# Mutating a minibinder against a Cryptosporangium polyketide cyclase family protein

The target is a Cryptosporangium protein of the polyketide cyclase / dehydrase and lipid transport family, or possibly one domain of it.

Target sequence: MPVLCATTLIHAPADVVFDLARDVREHTASLVHTAERVVPPGRVSGLLEEGDLVCFRARHFGLPLALDARVLRVDAPRSFTDEQVRGPFRSLRHDHVFVATGAGTLMTDRIVWESPLGVVGRLADEVAVRRQLLSILTARNTHLKRRAEVRASAP

Starting binder: MEKRKKESEEYFKKLEELAKKKNKKDLGIIPSPNENISDALYEVSQQGDFKSVEDFVKAFKKALKKR

Folding the sequences together gives this model.
């Protein structure tokens, strides 16, 4: 089972980081260069709650992409989990974990997926998917880090 | 076995370097190079709060040794 795990240090309190990470509008703002948007019947704004659906639509160089995800669990301000219910993967689950420290919040993202039939069987194909997911995650987490650290330093 | 140990040492070094830097422009994103690191990192991240990033890394190293 392919897995991607990344840790981001954000100089802000865990509750601030947690709420920004589940804010639908912050997600779409982080990926504007991919023309990413959210559409009904999924939630289009606000803080994701347990049971919510989010429907992502985007273009990734040469390919229109659609992914619908459902929030399985929310344990504020420590973690939330979502999974694909419809999309390009056979399966995909994303765990978000937030650990408070004296330096700020360690935000850990763990994505576990199964590739569709057209991508299976080649290590290079798995590397390409992993690289693309890491690129998306990096853009999202860079945005969240900036937003959270600005908010934490606001008067 | 030896490859995984080297990968783990490189990951910890990057995380410790990130913890020591005060540069706010640093992205601070450290991807896990293998599944064992990912599993241990996820497990420790669920244990609760830590006083410092160094304490987090210490707990992480312990969790990885059990794998």
């Amino acid at each position: 089972m392919p897995v991607l795990c990344a840790t981001t240090l954000i100089h802000a309190p865990a509750d601030v980081v947690f709420d920004l990470a589940r804010d639908v509008r912050e997600h779409t703002a982080s990926l504007v260069h991919t023309a990413e948007r959210v559409v009904p019947p999924g939630r289009v704004s606000g803080l994701l709650e347990e049971g919510d659906l989010v429907c992502f639509r985007a273009r990734h160089f040469g390919l229109p992409l659609a992914l619908d995800a459902r929030v399985l669990r929310v344990d504020a301000p420590r973690s939330f989990t979502d999974e694909q219910v419809r999309g390009p993967f056979r399966s995909l689950r994303h765990d978000h974990v937030f650990v408070a420290t004296g330096a700020g919040t360690l935000m850990t993202d763990r994505i576990v997926w199964e590739s569709p039939l057209g991508v299976v069987g080649r290590l290079a194909d798995e590397v390409a998917v992993r690289r693309q997911l890491l690129s998306i995650l990096t853009a999202r987490n860079t945005h969240l880090k900036r937003r959270a650290e600005v908010r934490a330093s606001a008067p | 076995m030896e490859k995984r140990k080297k990968e783990s040492e490189e990951y910890f070094k990057k995380l410790e370097e990130l913890a020591k830097k005060k540069n706010k422009k640093d992205l601070g994103i450290i991807p896990s190079p293998n599944e064992n690191i990912s599993d241990a990192l996820y497990e420790v991240s669920q244990q609760g709060d830590f006083k410092s990033v160094e304490d987090f890394v210490k707990a992480f190293k312990k969790a990885l040794k059990k794998r």

All structures and outcomes here come from computation, not experimental measurement.

## 1. S32N, L41F, F50V, F56E

In the starting binder, our first parent, loop residues S32 and F50 form backbone hydrogen bonds with target C5 and A100, and F50 rests against target V99. On the binder's helices, L41 contacts target C5 and T108, and F56 contacts target L106.

The mutant ranks far lower and cannot be placed reliably. Reshaping several hydrophobic contacts while putting a charge beside L106 is probably too disruptive, though no single mutation can be blamed.

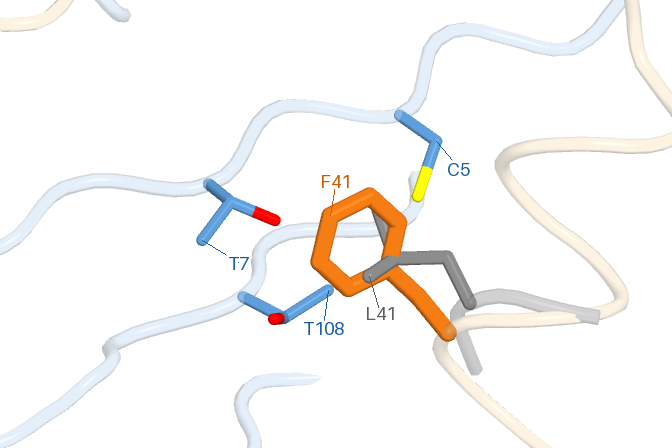
L41F near target C5, T7 and T108, overlaid on the parent's pose, with the old side chain gray, the new one orange and target residues blue. Dashes in these pictures mark polar contacts in a single prediction; the text counts only contacts that most of the models share.

## 2. L18I, G28R, L41Y, Q46D

Binder L18 lies against target L9, which also forms a backbone hydrogen bond with binder G28. L41 meets target C5 and T108, while Q46 grazes target V97.

Binding is predicted to be much weaker, and the pose is uncertain. Both mutants with an aromatic ring at 41 fare badly, which hints at limited room there.

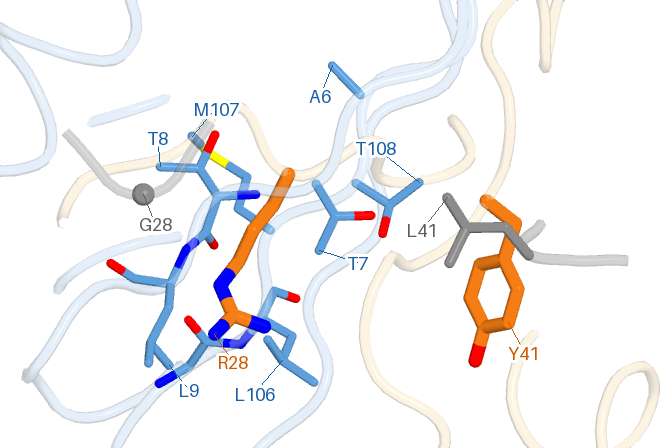
L41Y and G28R overlaid on the parent's pose, near target A6 to L9 and T105 to T108.

## 3. I29E, V53A

I29, on the binder's strand, touches target T8 and the helix residues T138 and N141. V53, in the third helix, brushes target L9, T101, A103 and L106.

This pair comes out far behind in the prediction, with no dependable binding mode. Partly burying a carboxylate between the target's strand and helix would be costly, although shrinking V53 may contribute.

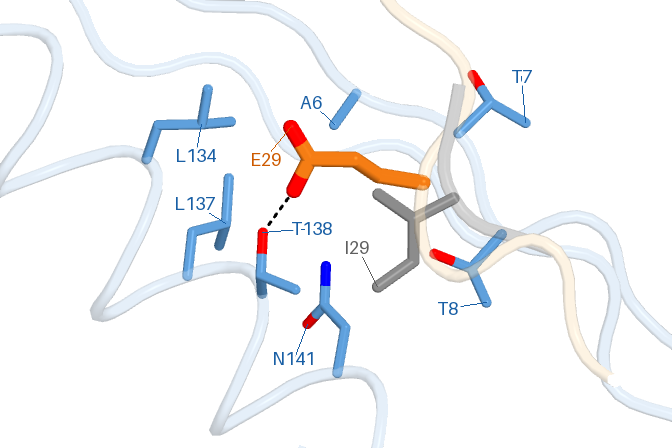
I29E with target A6, T7, T8, L134, L137, T138 and N141.

## 4. F50I, S52E

Both sites lie in the loop before the binder's third helix. F50 covers target V99 and bonds to the backbone of A100, while S52 skims target T101 and G102.

The change is expected to hurt, and the docking becomes uncertain. Isoleucine is still hydrophobic, but may be too short and branched to replace the ring. The new charge at 52 could also matter.

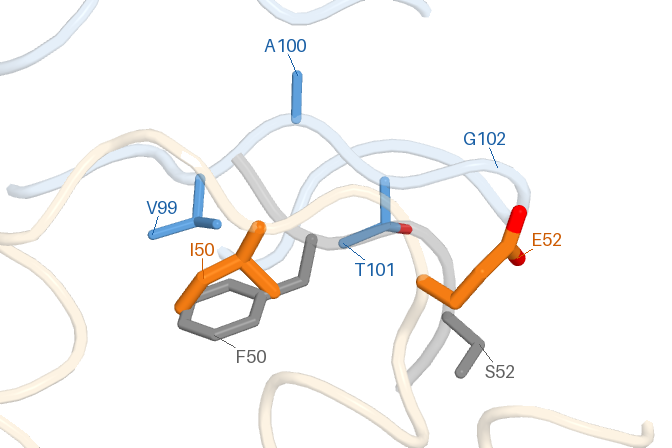
F50I and S52E beside target V99, A100, T101 and G102.

## 5. I30L, S38A

I30 pairs its backbone with target T7. S38, in the binder's second helix, sits against target V3 and C5.

The mutant ranks higher and becomes the parent. L30 keeps the strand pairing, and A38 keeps the C5 contact. Binder I29 trades target T8 for A6 and L137, and S32 adds a hydrogen bond to the C5 backbone. Alanine favors helices and suits a nonpolar neighbor, so the pair may seat the binder better.

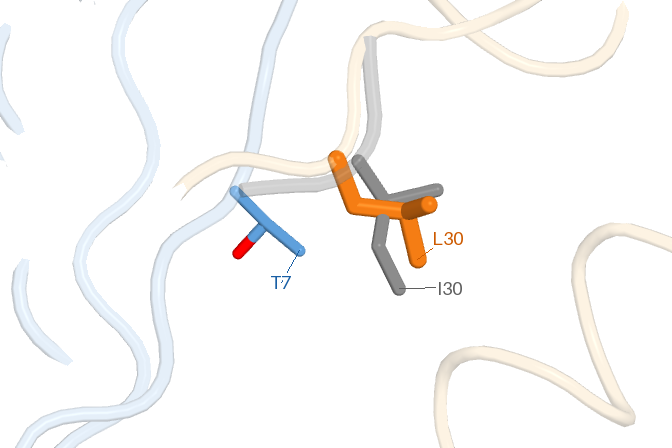
I30L next to target T7.

## 6. P31L, D49I

The binder's strand residue P31 touches target L134. Loop residue D49 forms a salt bridge with target R78 and a hydrogen bond to the A100 backbone.

Together these are computed to be unfavorable. L31 reaches both A6 and L134, but binder I29 slips off A6 and L137, and L41 leaves C5. I49 loses both polar interactions. Leucine may be displacing its neighbor, with nothing compensating for the losses at 49.

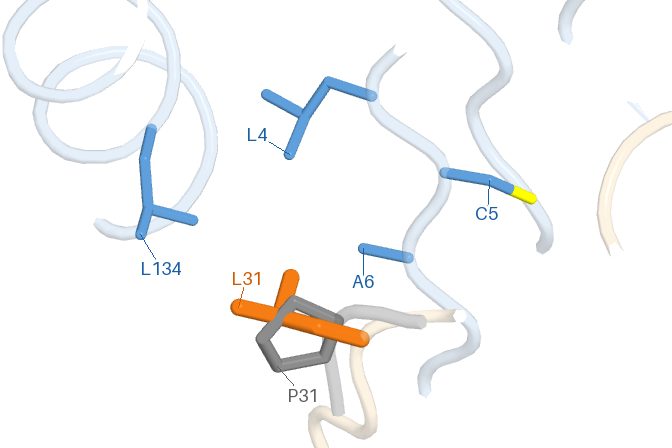
P31L among target L4, C5, A6 and L134.

## 7. S32W, S45Q

Binder S32 hydrogen-bonds to target C5. S45, in the second helix, touches target V97 and hydrogen-bonds to T108 and, through backbone, R78.

The prediction puts this mutant behind. W32 adds a hydrogen bond to target T7 and Q45 reaches V99, but the T108 and R78 bonds vanish. Binder L18, I29 and L41 also lose contacts, suggesting that the larger side chains push the surfaces apart.

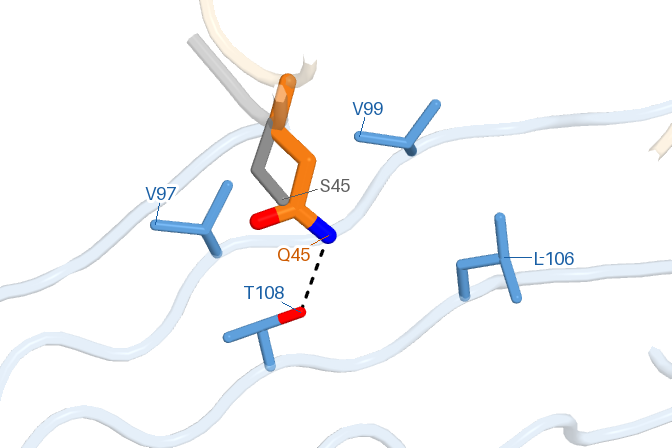
S45Q with target V97, V99, L106 and T108.

## 8. D49M, F50E

In the parent, D49 pairs with target R78, and F50 holds target V99 and A100.

The mutant is predicted to bind far more weakly. M49 makes no salt bridge, and E50 touches A100 but gives up V99, while the backbone bond to A100 shifts to binder K51. Glutamate is probably a poor substitute for a ring lying over valine.

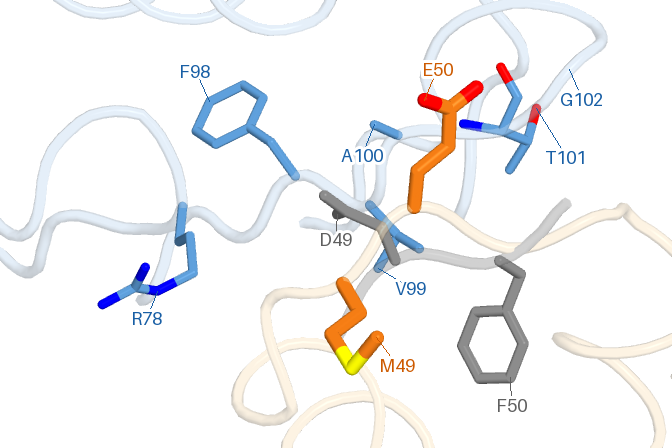
F50E and D49M near target R78 and F98 to G102.

## 9. N36D, Y42M

Both sites are in the binder's second helix. N36 has no lasting target contact, while Y42 spans target D95, V97 and R110.

The pair is expected to help, so it is carried forward. M42 retains V97 and R110, and D36 stays clear of the target. Binder L41 loses C5, and S45 loosens from V97 and T108. Flexible methionine may fit this sheet better, but the contacts do not explain the gain.

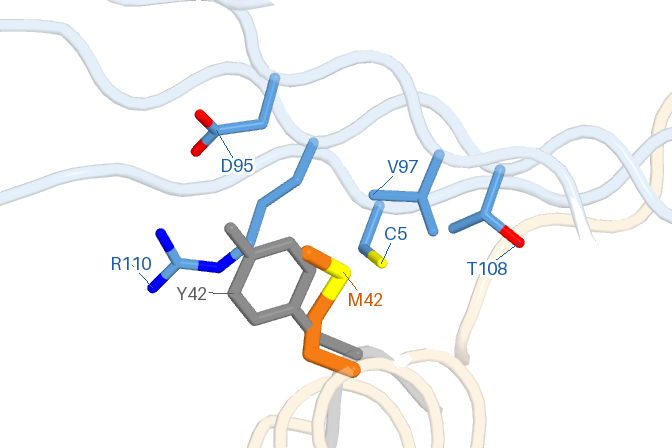
Y42M with target C5, D95, V97, T108 and R110.

## 10. K22Q, L41R, G48D, D49Y

Binder L41 rests on target T108, and D49 still pairs with R78. In the loops, K22 lightly contacts target H11, and G48 skims R78 and V99.

The result ranks far lower. Yet R41 hydrogen-bonds to target T7, T108 and the L106 backbone, D48 takes over the salt bridge, Q22 meets H11, and Y49 meets A100 and T101. Burying arginine in leucine's place may cost more than these contacts return.

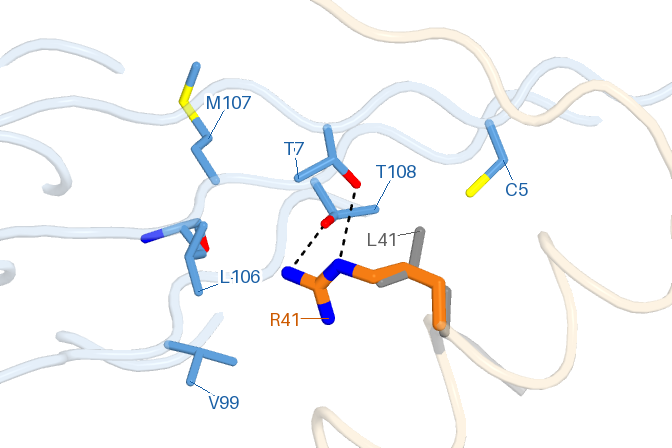
L41R among target C5, T7, V99, L106, M107 and T108.

## 11. D39W, G48D

The binder's helix residue D39 now only grazes target R110, and G48 sits at the edge of target R78 and V99.

This is computed to be unfavorable. W39 finds no steady partner, and D48 forms no salt bridge this time. Both G48D mutants lose ground, so the loop may need glycine's backbone freedom.

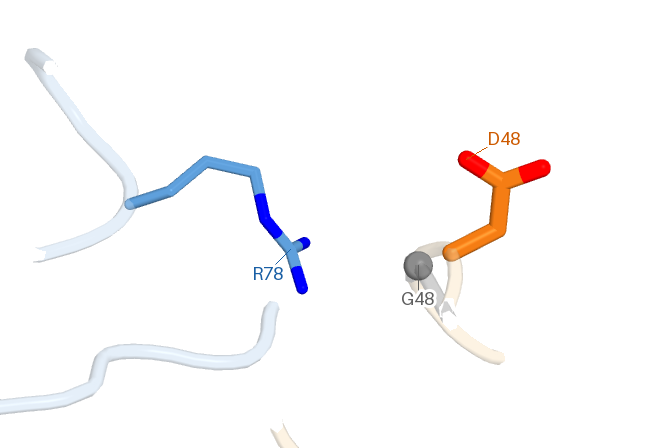
G48D near target R78.

## 12. L27E, P31V, Q47K, D49V

Binder L27 has only slight contact with target K145, as P31 does with C5 and A6. Q47 has no steady partner, and D49 holds target R78 and A100.

The mutant is predicted to bind more tightly and takes over as parent. V31 settles against target L134, and binder G48 gains a backbone hydrogen bond with A100. E27, K47 and V49 make little or no contact. Valine favors strands and, unlike leucine in mutant 6, fits without dislodging I29, which may explain the gain. The R78 salt bridge is dispensable in this combination.

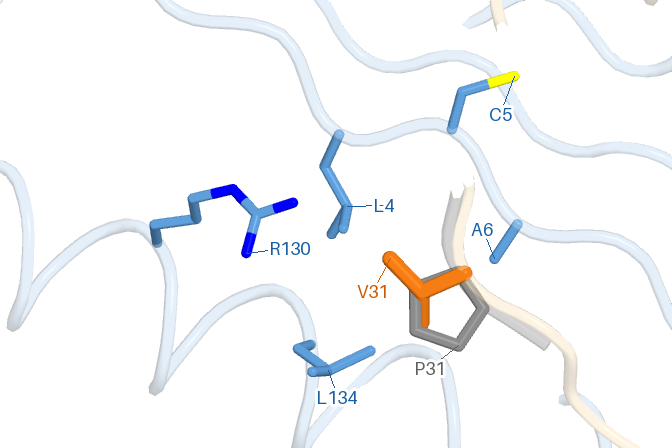
P31V with target L4, C5, A6, R130 and L134.

## 13. G28Q, I37V

Binder G28, just before the strand, now only skims target T7 and T8. I37, in the second helix, has no regular target contact.

The prediction comes out level, so the parent stays. Q28 reaches target K145 while binder I29 loses A6, and the two effects may cancel.

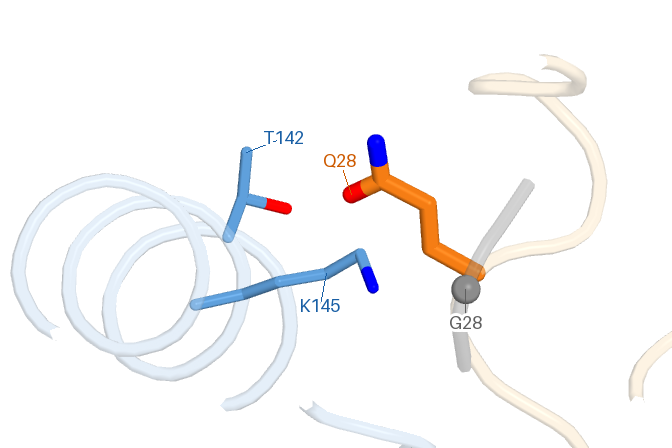
G28Q near target T142 and K145.

## 14. K22E, S45T

Binder K22 brushes target H11, and S45 lightly touches target V97 and V99.

The pair is expected to hurt badly. E22 loses H11, while T45 presses against both valines. Threonine's branch may crowd the site or strain the helix. However, both K22 replacements appear in large losses, and the contacts cannot settle the cause.

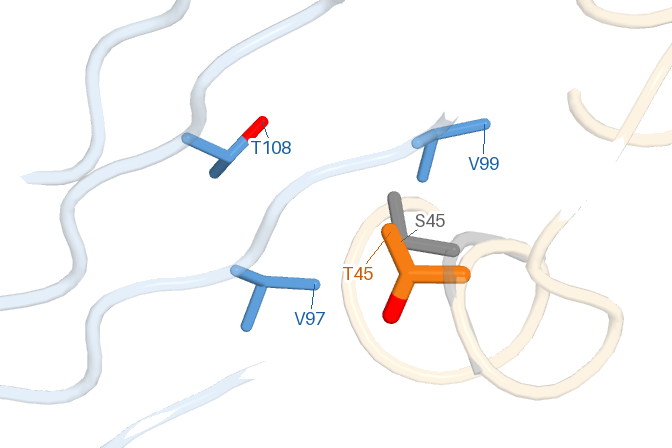
S45T with target V97, V99 and T108.

## 15. N23G, S45G, K47E, S52N

The binder's loop residue N23 has a backbone hydrogen bond to target H11. The others make glancing contacts: S45 with target V97 and V99, K47 with R78, and S52 with T101 and G102.

This mutant ranks lower. The H11 bond disappears, binder I29 loses A6, and V31 loses L134, although D39 regains a salt bridge with target R110. Glycine may weaken the second helix, so simply making 45 smaller is no clear remedy.

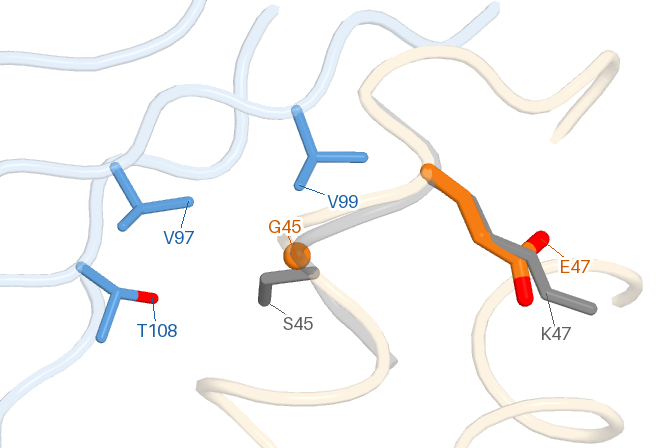
S45G and K47E, with target V97, V99 and T108.

## 16. N23E, K25G

Binder N23 bonds to target H11, while nearby K25 has no stable partner.

The change is computed to be neutral and is not kept. E23 only grazes target H11 and K145, and G25 skims T142 and K145. The H11 bond therefore seems to contribute little.

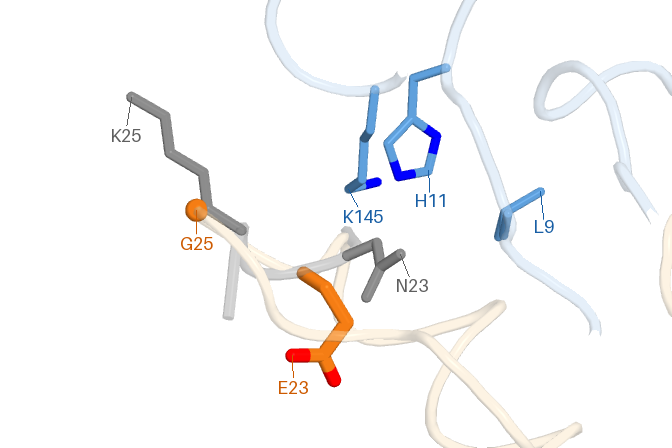
N23E and K25G near target L9, H11 and K145.

## What this target wants from a binder

The best design is mutant 12, which ranks far higher than the start and has a confidently predicted interface. It carries L27E, I30L, P31V, N36D, S38A, Y42M, Q47K and D49V.

Final binder: MEKRKKESEEYFKKLEELAKKKNKKDEGILVSPNEDIADALMEVSQKGVFKSVEDFVKAFKKALKKR

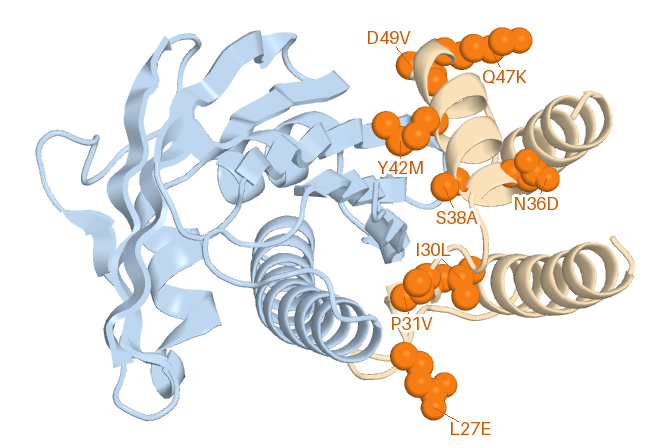
The final complex, with the target pale blue, the binder pale orange and side chains that differ from the start as orange spheres.

The predictions favor backbone pairing at two sites: binder L30 and S32 with target T7 and C5, and binder G48, F50 and K51 with target A100 and G102. Beside the first site, they favor branched hydrophobic residues, with I29 against target A6, L137 and T138, and V31 against L134.

Across the target's sheet, the preferred binder residues are a small alanine at 38 over C5, leucine at 41 over T108, methionine at 42 over V97 and R110, and serine at 45. Binder F50 and F56 cover target V99 and L106, with V53 against T101.

Since mutations always come in groups, the warnings are inferences. The predictions argue against charge at binder positions 29, 41, 50 and 56, aromatics at 32 and 41, and replacing K22, S45, G48 or F50. Above all, they favor a snug, largely nonpolar fit around the paired backbones over extra salt bridges and side-chain hydrogen bonds.